# Mutating a minibinder against GreA

The target was transcription elongation factor GreA from Bacteria candidate phyla.

Target sequence: MSDTITITQTGFEELQQELLELKTVSMPKVIDRISNAREQGDLSENADYHSARDERDILQARIYDIEEILSKAEVKTSAKNTGLVALGSFVTLEIVGKSKKISYQMSGEYESDPALGKISIESPVGKALMKKSKGDKVEVDTPAGKTTYKILEIK

Starting binder: SSAAIARELERMLAELEELLARGDERRFRERAIEAFKYLKKHRDEPFDKFFRRIFLRIYWRALRRFNQ

In silico complex, binder last:
Amino acid sequence: MSDTITITQTGFEELQQELLELKTVSMPKVIDRISNAREQGDLSENADYHSARDERDILQARIYDIEEILSKAEVKTSAKNTGLVALGSFVTLEIVGKSKKISYQMSGEYESDPALGKISIESPVGKALMKKSKGDKVEVDTPAGKTTYKILEIK
Amino acid sequence: SSAAIARELERMLAELEELLARGDERRFRERAIEAFKYLKKHRDEPFDKFFRRIFLRIYWRALRRFNQ
């Protein structure tokens, strides 16, 4: 792993906003929940008290994670309209041999979210797609075996 | 073993995604605490940061959904 974390400008700004919200909204709310749980009675609230404290620990872990990412961040801006897949590109793919299309946004590893269609430029699929053009085919090893993608569109 | 731990983490994260999708806040919060404690128990595994970051992103989405 390099000493820096590649991230889009949008991803950097989103992490900054998340960090602010965690520190100024989420953390104070969970601290209030801890205080309220202690005031509600001993036995029934020990579980509520401990669960609220566990949630605080989760929030703190996210805060530390974002701070590490931001401290190592190298913000990259993609050149527009080059015709090649780059960081930040939206890519529409066809799975060769199937009538199935899928779209991804190319992202930095630490801003990626496959559930939202953001794939890392450092993932096997992402690496195979980088610097490719419309019409190119790329073959990638996936858990289901080798899959060949054809690039239909790059935006 | 590390492989067994990774498979259990995958199962836990998949369950969290399902509970978030259903809007089952109470079970999500319970399972999230379990998953976080399991991650902490195995923080020396080479895949710790990978799974921890996925978990924390799911948790953030849940906070936004359930606190809205």

Nothing here was measured: every structure and every outcome is a computed prediction.

## The binder's third helix and its neighbour

The first mutant carried Leu56Phe, in the binder's third helix, where leucine had rested against the target's Ala61, Arg62 and Asp65. Predicted affinity improved over the start, and this became the working design. The ring lay against target Ile58, Ala61 and Arg62, perhaps covering that partly nonpolar stretch of helix more fully.

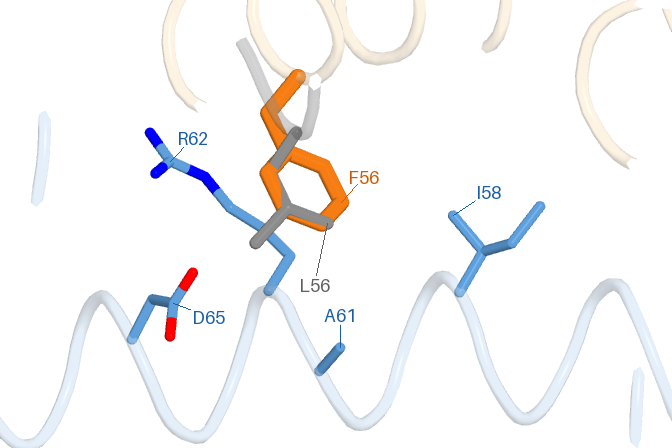
Leu56Phe, with the old side chain gray, the new one orange, and target Ile58, Ala61, Arg62 and Asp65 blue. In every panel, a dashed line is a polar contact in that particular model; the description keeps to bonds found in a majority of the models.

Next came Arg53Leu and Trp60Leu, on the same helix. The arginine had formed a salt bridge with target Glu109 and touched Tyr110; the tryptophan had met target Glu18, Glu21 and Leu22. With both mutations, affinity was expected to increase, and both were carried forward. Leu53 kept only target Tyr110 and Leu60 only target Glu18, while the binder's Lys49 took over the salt bridge. These sparser contacts did not readily explain the gain.

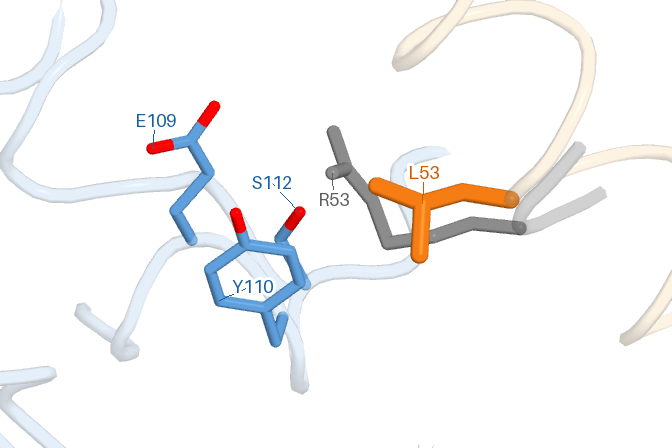
Arg53Leu beside target Glu109, Tyr110 and Ser112.

Ile33Glu, in the second helix, came with Leu53Ile and Leu60Met. On the target, the isoleucine had touched Ser51, Asp54 and Glu55, and the leucines Tyr110 and Glu18. Modelled binding worsened, so the working design stood. Glu33 sat near target Asp54, which lost its salt bridge to binder Lys37. Charge repulsion was a plausible cause, although Ile53 also added target Glu109 and Met60 moved to target Leu22 and Leu59.

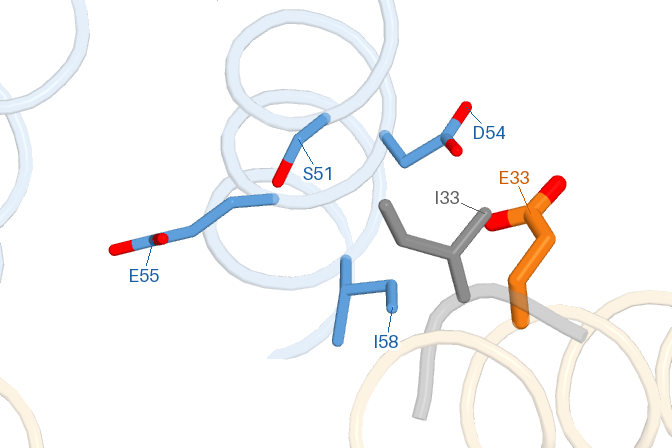
Ile33Glu among target Ser51, Asp54, Glu55 and Ile58.

Lys49Met, Asn67His and Gln68Leu followed. The lysine had bonded to target Glu109 and Tyr110, the asparagine had a backbone hydrogen bond with target Lys29, and the terminal glutamine had no regular partner. The mutant was predicted to grip about as firmly as the working design and was set aside. Met49 still touched both neighbours, His67 kept the backbone bond, and Leu68 added one to target Ser26. The lysine's charge therefore seemed dispensable.

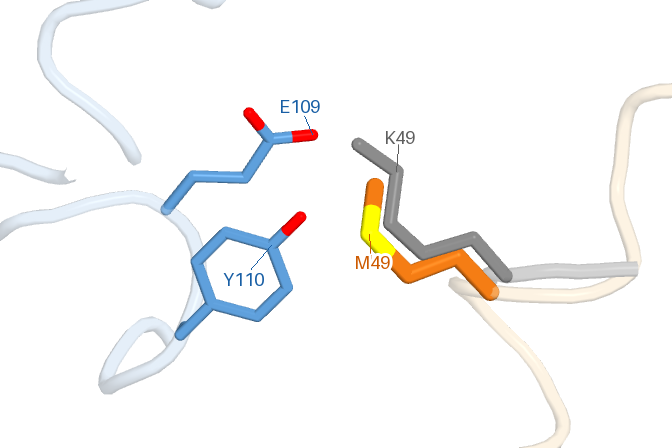
Lys49Met next to target Glu109 and Tyr110.

## Along the target's helix from Ser51 to Asp65

Phe56Arg and Arg57Gln replaced a ring lying on target Ala61 and Arg62, and an arginine that hydrogen-bonded to the target's Ser112 backbone and touched Asp113. Predicted affinity fell far below that of the working design, and neither was kept. The binder could not be placed reliably, leaving no contacts to interpret. A positive charge facing target Arg62 may have hurt, as may the loss of the binder's Arg57.

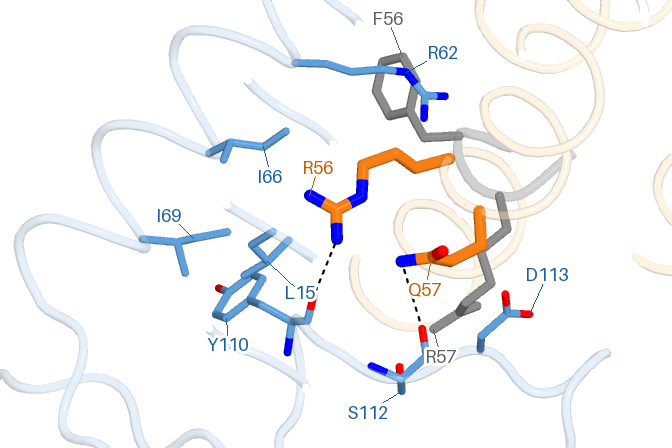
Phe56Arg and Arg57Gln, with target residues including Arg62, Tyr110, Ser112 and Asp113.

Arg29Asp and Phe36Gln altered the second helix, where the arginine had paired with target Glu55 and the ring had covered target Ile58 and Ala61. Affinity was expected to drop sharply, and the pair was discarded. The binder shifted: Asp29 had no lasting contact, Gln36 kept only target Ile58, and binder Lys37 lost target Asp54. An acid near an acidic surface and reduced nonpolar cover were both possible causes.

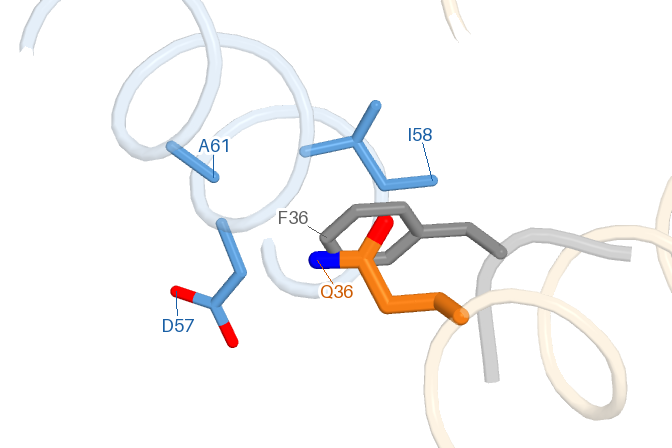
Phe36Gln facing target Asp57, Ile58 and Ala61.

## The target's Tyr110 and Arg62 patches

Asp48His, Lys49Leu and Ala62Gly all lay in the third helix. Only the lysine had steadily engaged the target, through Glu109 and Tyr110. Computed binding improved, and all three entered the working design. Leu49 lay against the same pair, binder Phe50 reached target Pro114, and the new histidine and glycine made no steady contact. Leucine may have suited the tyrosine's ring, but its contribution was not isolated.

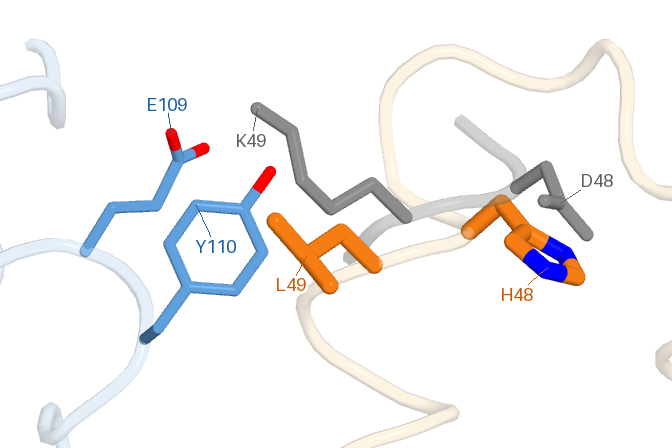
Lys49Leu and Asp48His with target Glu109 and Tyr110.

Phe56Leu then restored the original residue where the ring touched target Ile58, Ala61 and Arg62. This binder was predicted to hold on about as firmly, and Phe56 stayed. Leucine touched only target Arg62, so the ring's earlier advantage apparently depended on the surrounding sequence.

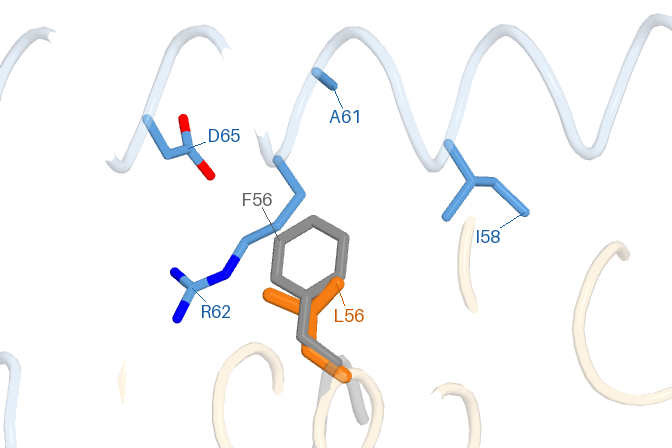
Phe56Leu against target Ile58, Ala61, Arg62 and Asp65.

Arg52Ser replaced a third-helix residue that formed a salt bridge with target Asp65. Predicted affinity was retained, and the working design stood. Serine found no steady partner, suggesting that the bridge added little, as often happens when water competes for the charges.

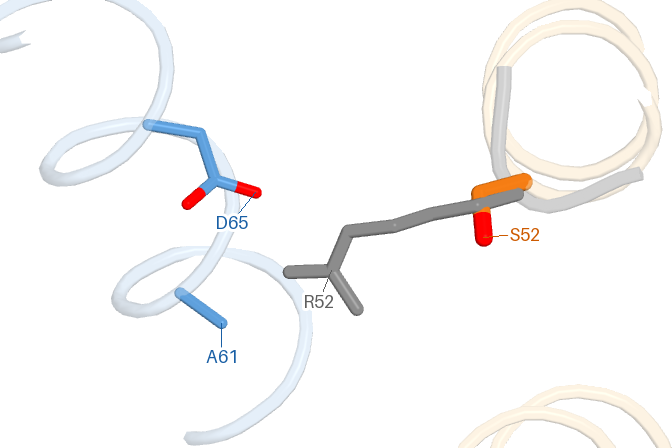
Arg52Ser near target Ala61 and Asp65.

Leu49Lys and Phe56Leu changed the leucine beside target Glu109 and Tyr110 together with the ring on target Ile58, Ala61 and Arg62. A large decrease in affinity was predicted, and the mutant was dropped. Lys49 regained its polar bonds, but Leu56 kept only target Arg62, and binder Leu53 lost target Tyr110. Since Phe56Leu alone had been neutral, the lysine was implicated, by itself or in combination.

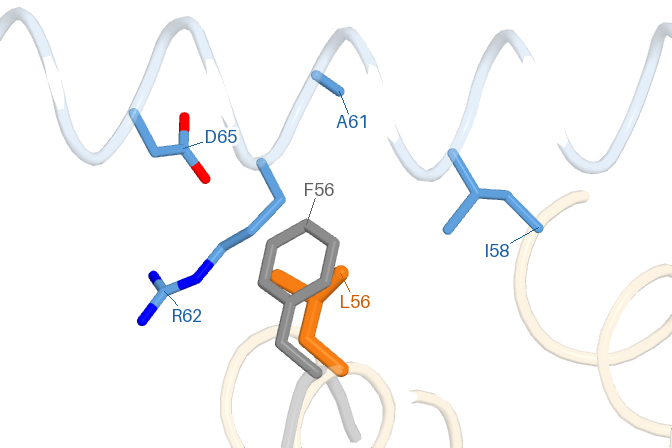
Phe56Leu, one of the paired mutations, with target Ile58, Ala61, Arg62 and Asp65.

Ala32Leu and Leu49Met replaced a second-helix alanine that grazed target Ile58 and the leucine against target Glu109 and Tyr110. Modelled binding weakened, and neither was adopted. Leu32 gained no stable contact, and Met49 only brushed target Tyr110. Looser packing there may have mattered, though methionine had kept both contacts in an earlier mutant, so Leu32 could have shared the blame.

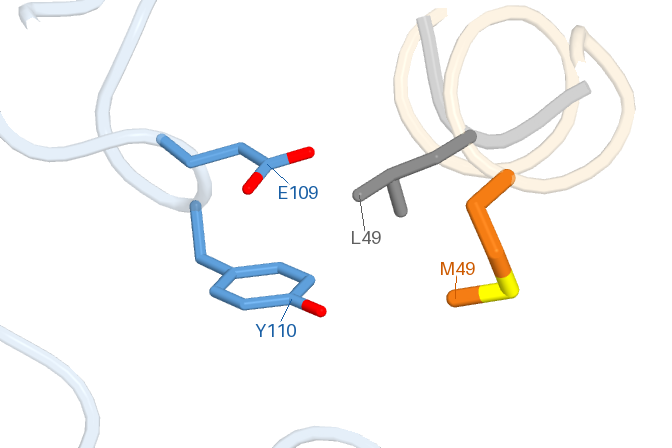
Leu49Met beside target Glu109 and Tyr110.

Phe56Asp put an acid in place of the ring on target Ile58, Ala61 and Arg62. The predicted grip was about as firm as before, and Phe56 remained. Asp56 formed a salt bridge with target Arg62, despite the target's nearby Asp65, while binder Phe36 and Phe55 picked up target Ala61 and Ile58. Those gains may have offset the missing ring.

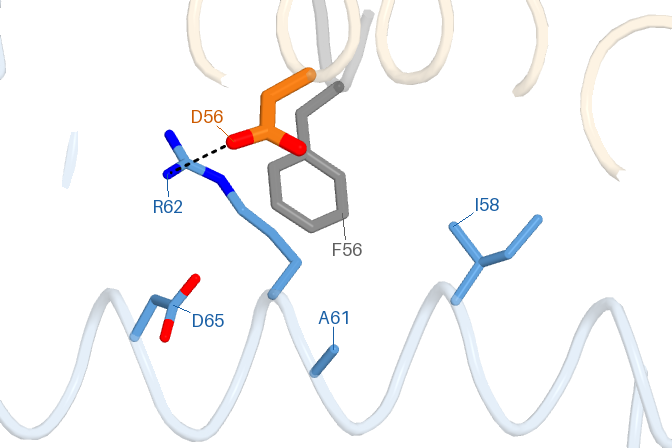
Phe56Asp among target Ile58, Ala61, Arg62 and Asp65.

## Around the target's Glu21, Glu55 and Ser112

Arg52Tyr and Leu60Val changed the residues that met target Asp65 and Glu18, respectively. Computed affinity matched that of the working design, which was kept. Tyr52 leaned on target Arg62, and Val60 scarcely reached target Glu21. Both positions appeared tolerant, though opposing effects could have cancelled.

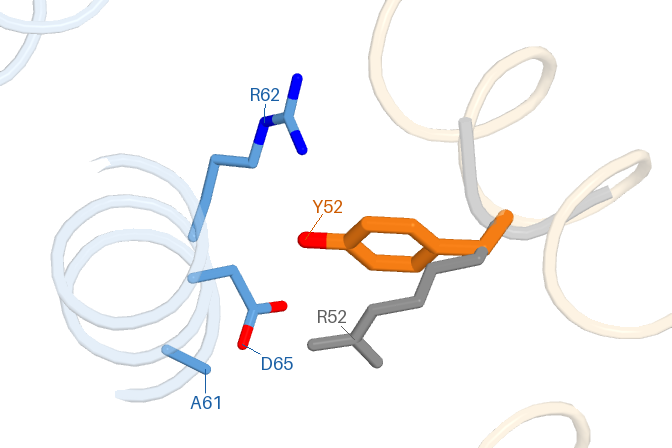
Arg52Tyr with target Ala61, Arg62 and Asp65.

Arg29Ser, Arg57Asn and Arg64Lys replaced arginines that formed salt bridges with target Glu55, Asp113 and Glu21, respectively. Affinity was expected to stay put, and none was carried forward. Ser29 and Lys64 only skimmed their partners, but Asn57 still touched target Asp113 and preserved the hydrogen bond to the target's Ser112 backbone. That bond may have mattered more than the charge.

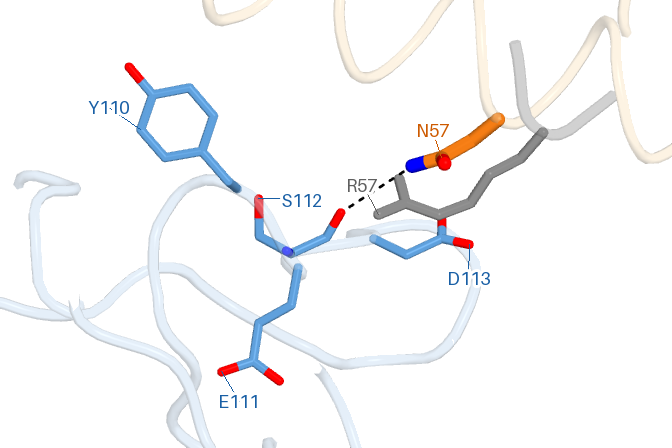
Arg57Asn alongside target Tyr110, Glu111, Ser112 and Asp113.

Tyr59Phe and Leu63Ala lay in the third helix. The tyrosine had hydrogen-bonded to target Glu55 and covered Ile58 and Leu59; the leucine had lightly touched target Ser26, Glu55 and Leu59. Predicted binding held, leaving the working design unchanged. The new ring kept both nonpolar contacts, while Ala63 had no steady partner, so the hydroxyl seemed unnecessary.

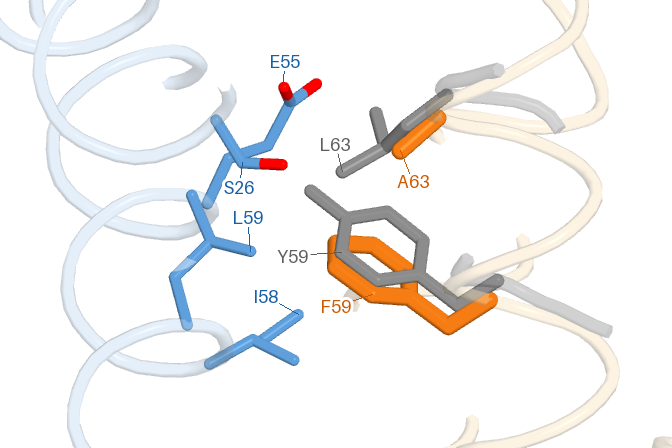
Tyr59Phe and Leu63Ala with target Ser26, Glu55, Ile58 and Leu59.

Arg29Lys and Leu60His replaced the arginine lying against target Arg33 and Glu55 and the leucine on target Glu18. The resulting binder was modelled as gripping about equally well and was not adopted. The lysine touched target Glu55 without a salt bridge, and His60 added a hydrogen bond to target Glu21, apparently for no net benefit.

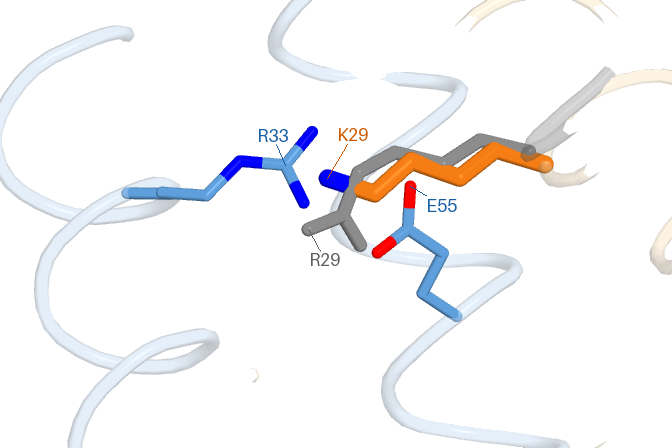
Arg29Lys near target Arg33 and Glu55.

Arg29His and Arg57Leu exchanged one arginine paired with target Glu55 and another bonded to target Ser112 and Asp113. Predicted affinity diminished greatly, and the pair was rejected. His29 hydrogen-bonded to target Ser51, while binder Ile33 lost target Ser51 and Glu55, and binder Lys37 lost its salt bridge. Leu57 touched target Asp113, but its side chain could not donate a hydrogen bond. Either disturbance might have accounted for the fall.

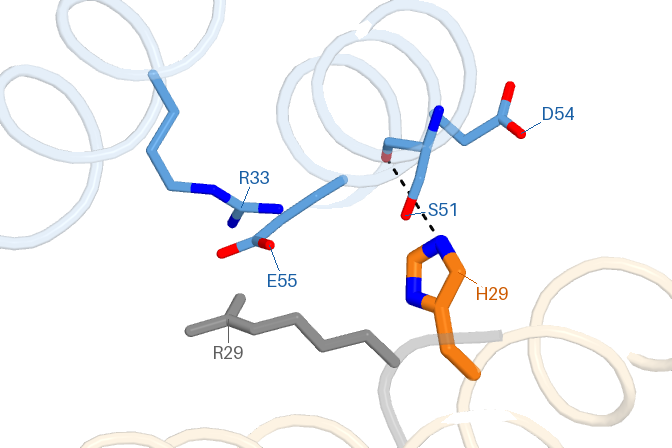
Arg29His among target Arg33, Ser51, Asp54 and Glu55.

Arg29Asn changed only the arginine beside target Arg33 and Glu55. Affinity was expected to remain level, and the working design stood. Asparagine made just a glancing contact with target Glu55, the clearest sign that this salt bridge was optional.

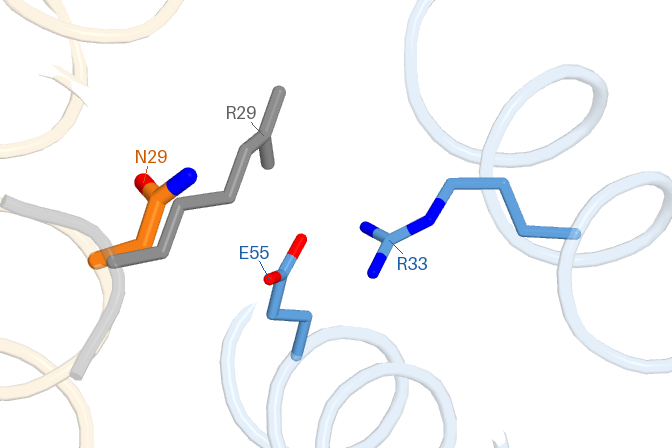
Arg29Asn facing target Arg33 and Glu55.

Leu60Met changed only the leucine on target Glu18. Computed binding held steady, and leucine stayed. Methionine reached target Leu22 as well as Glu18. Its neutrality suggested that the earlier loss with Ile33Glu, Leu53Ile and Leu60Met owed more to the other mutations.

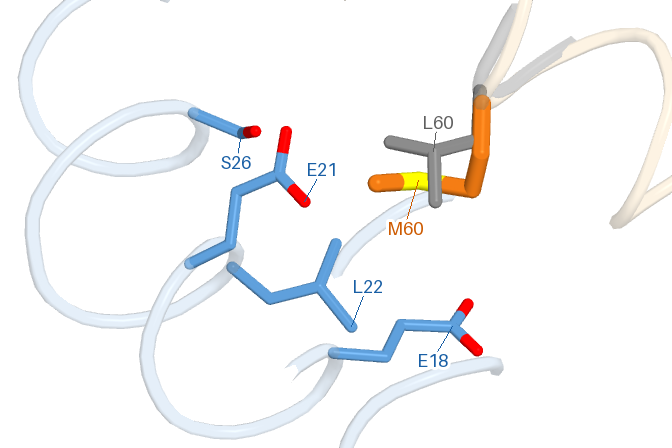
Leu60Met with target Glu18, Glu21, Leu22 and Ser26.

## The interface as a whole

The best design overall carried Asp48His, Lys49Leu, Arg53Leu, Leu56Phe, Trp60Leu and Ala62Gly. It was predicted to bind far better than the start, with a confidently modelled interface.

Final binder: SSAAIARELERMLAELEELLARGDERRFRERAIEAFKYLKKHRDEPFHLFFRLIFFRIYLRGLRRFNQ

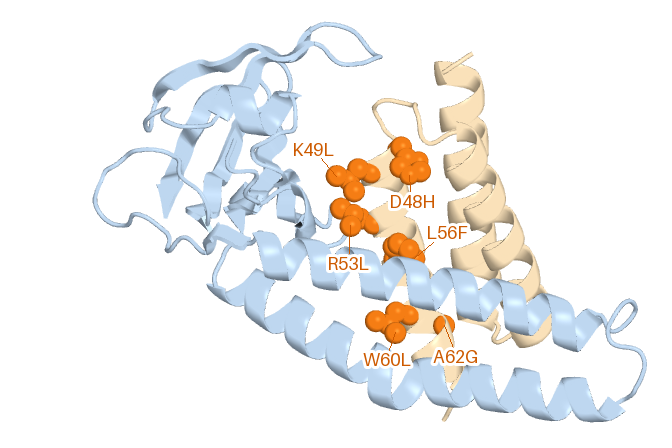
The final complex, with the target pale blue, the binder pale orange and side chains that differ from the start as orange spheres.

The predictions favored leucines at binder positions 49 and 53, against target Tyr110, although both arrived with other mutations. At binder position 57 they favored a side chain that hydrogen-bonded to the target's Ser112 backbone, as arginine and asparagine did. In the binder's second helix, they favored nonpolar Ile33 and Phe36 against the target's helix, with Lys37 paired to target Asp54. Phenylalanine at binder position 56 helped initially, though leucine and aspartate later matched it.

Binder positions 29, 52, 60, 63 and 64 accepted substitutions, and position 59 managed with a plain aromatic ring. The predictions argued against acids at binder positions 29 and 33, a polar replacement for Phe36, arginine at 56 with glutamine at 57, histidine at 29 with leucine at 57, and giving up Leu49. Each warning came from combined mutations, so none was pinned on a single residue.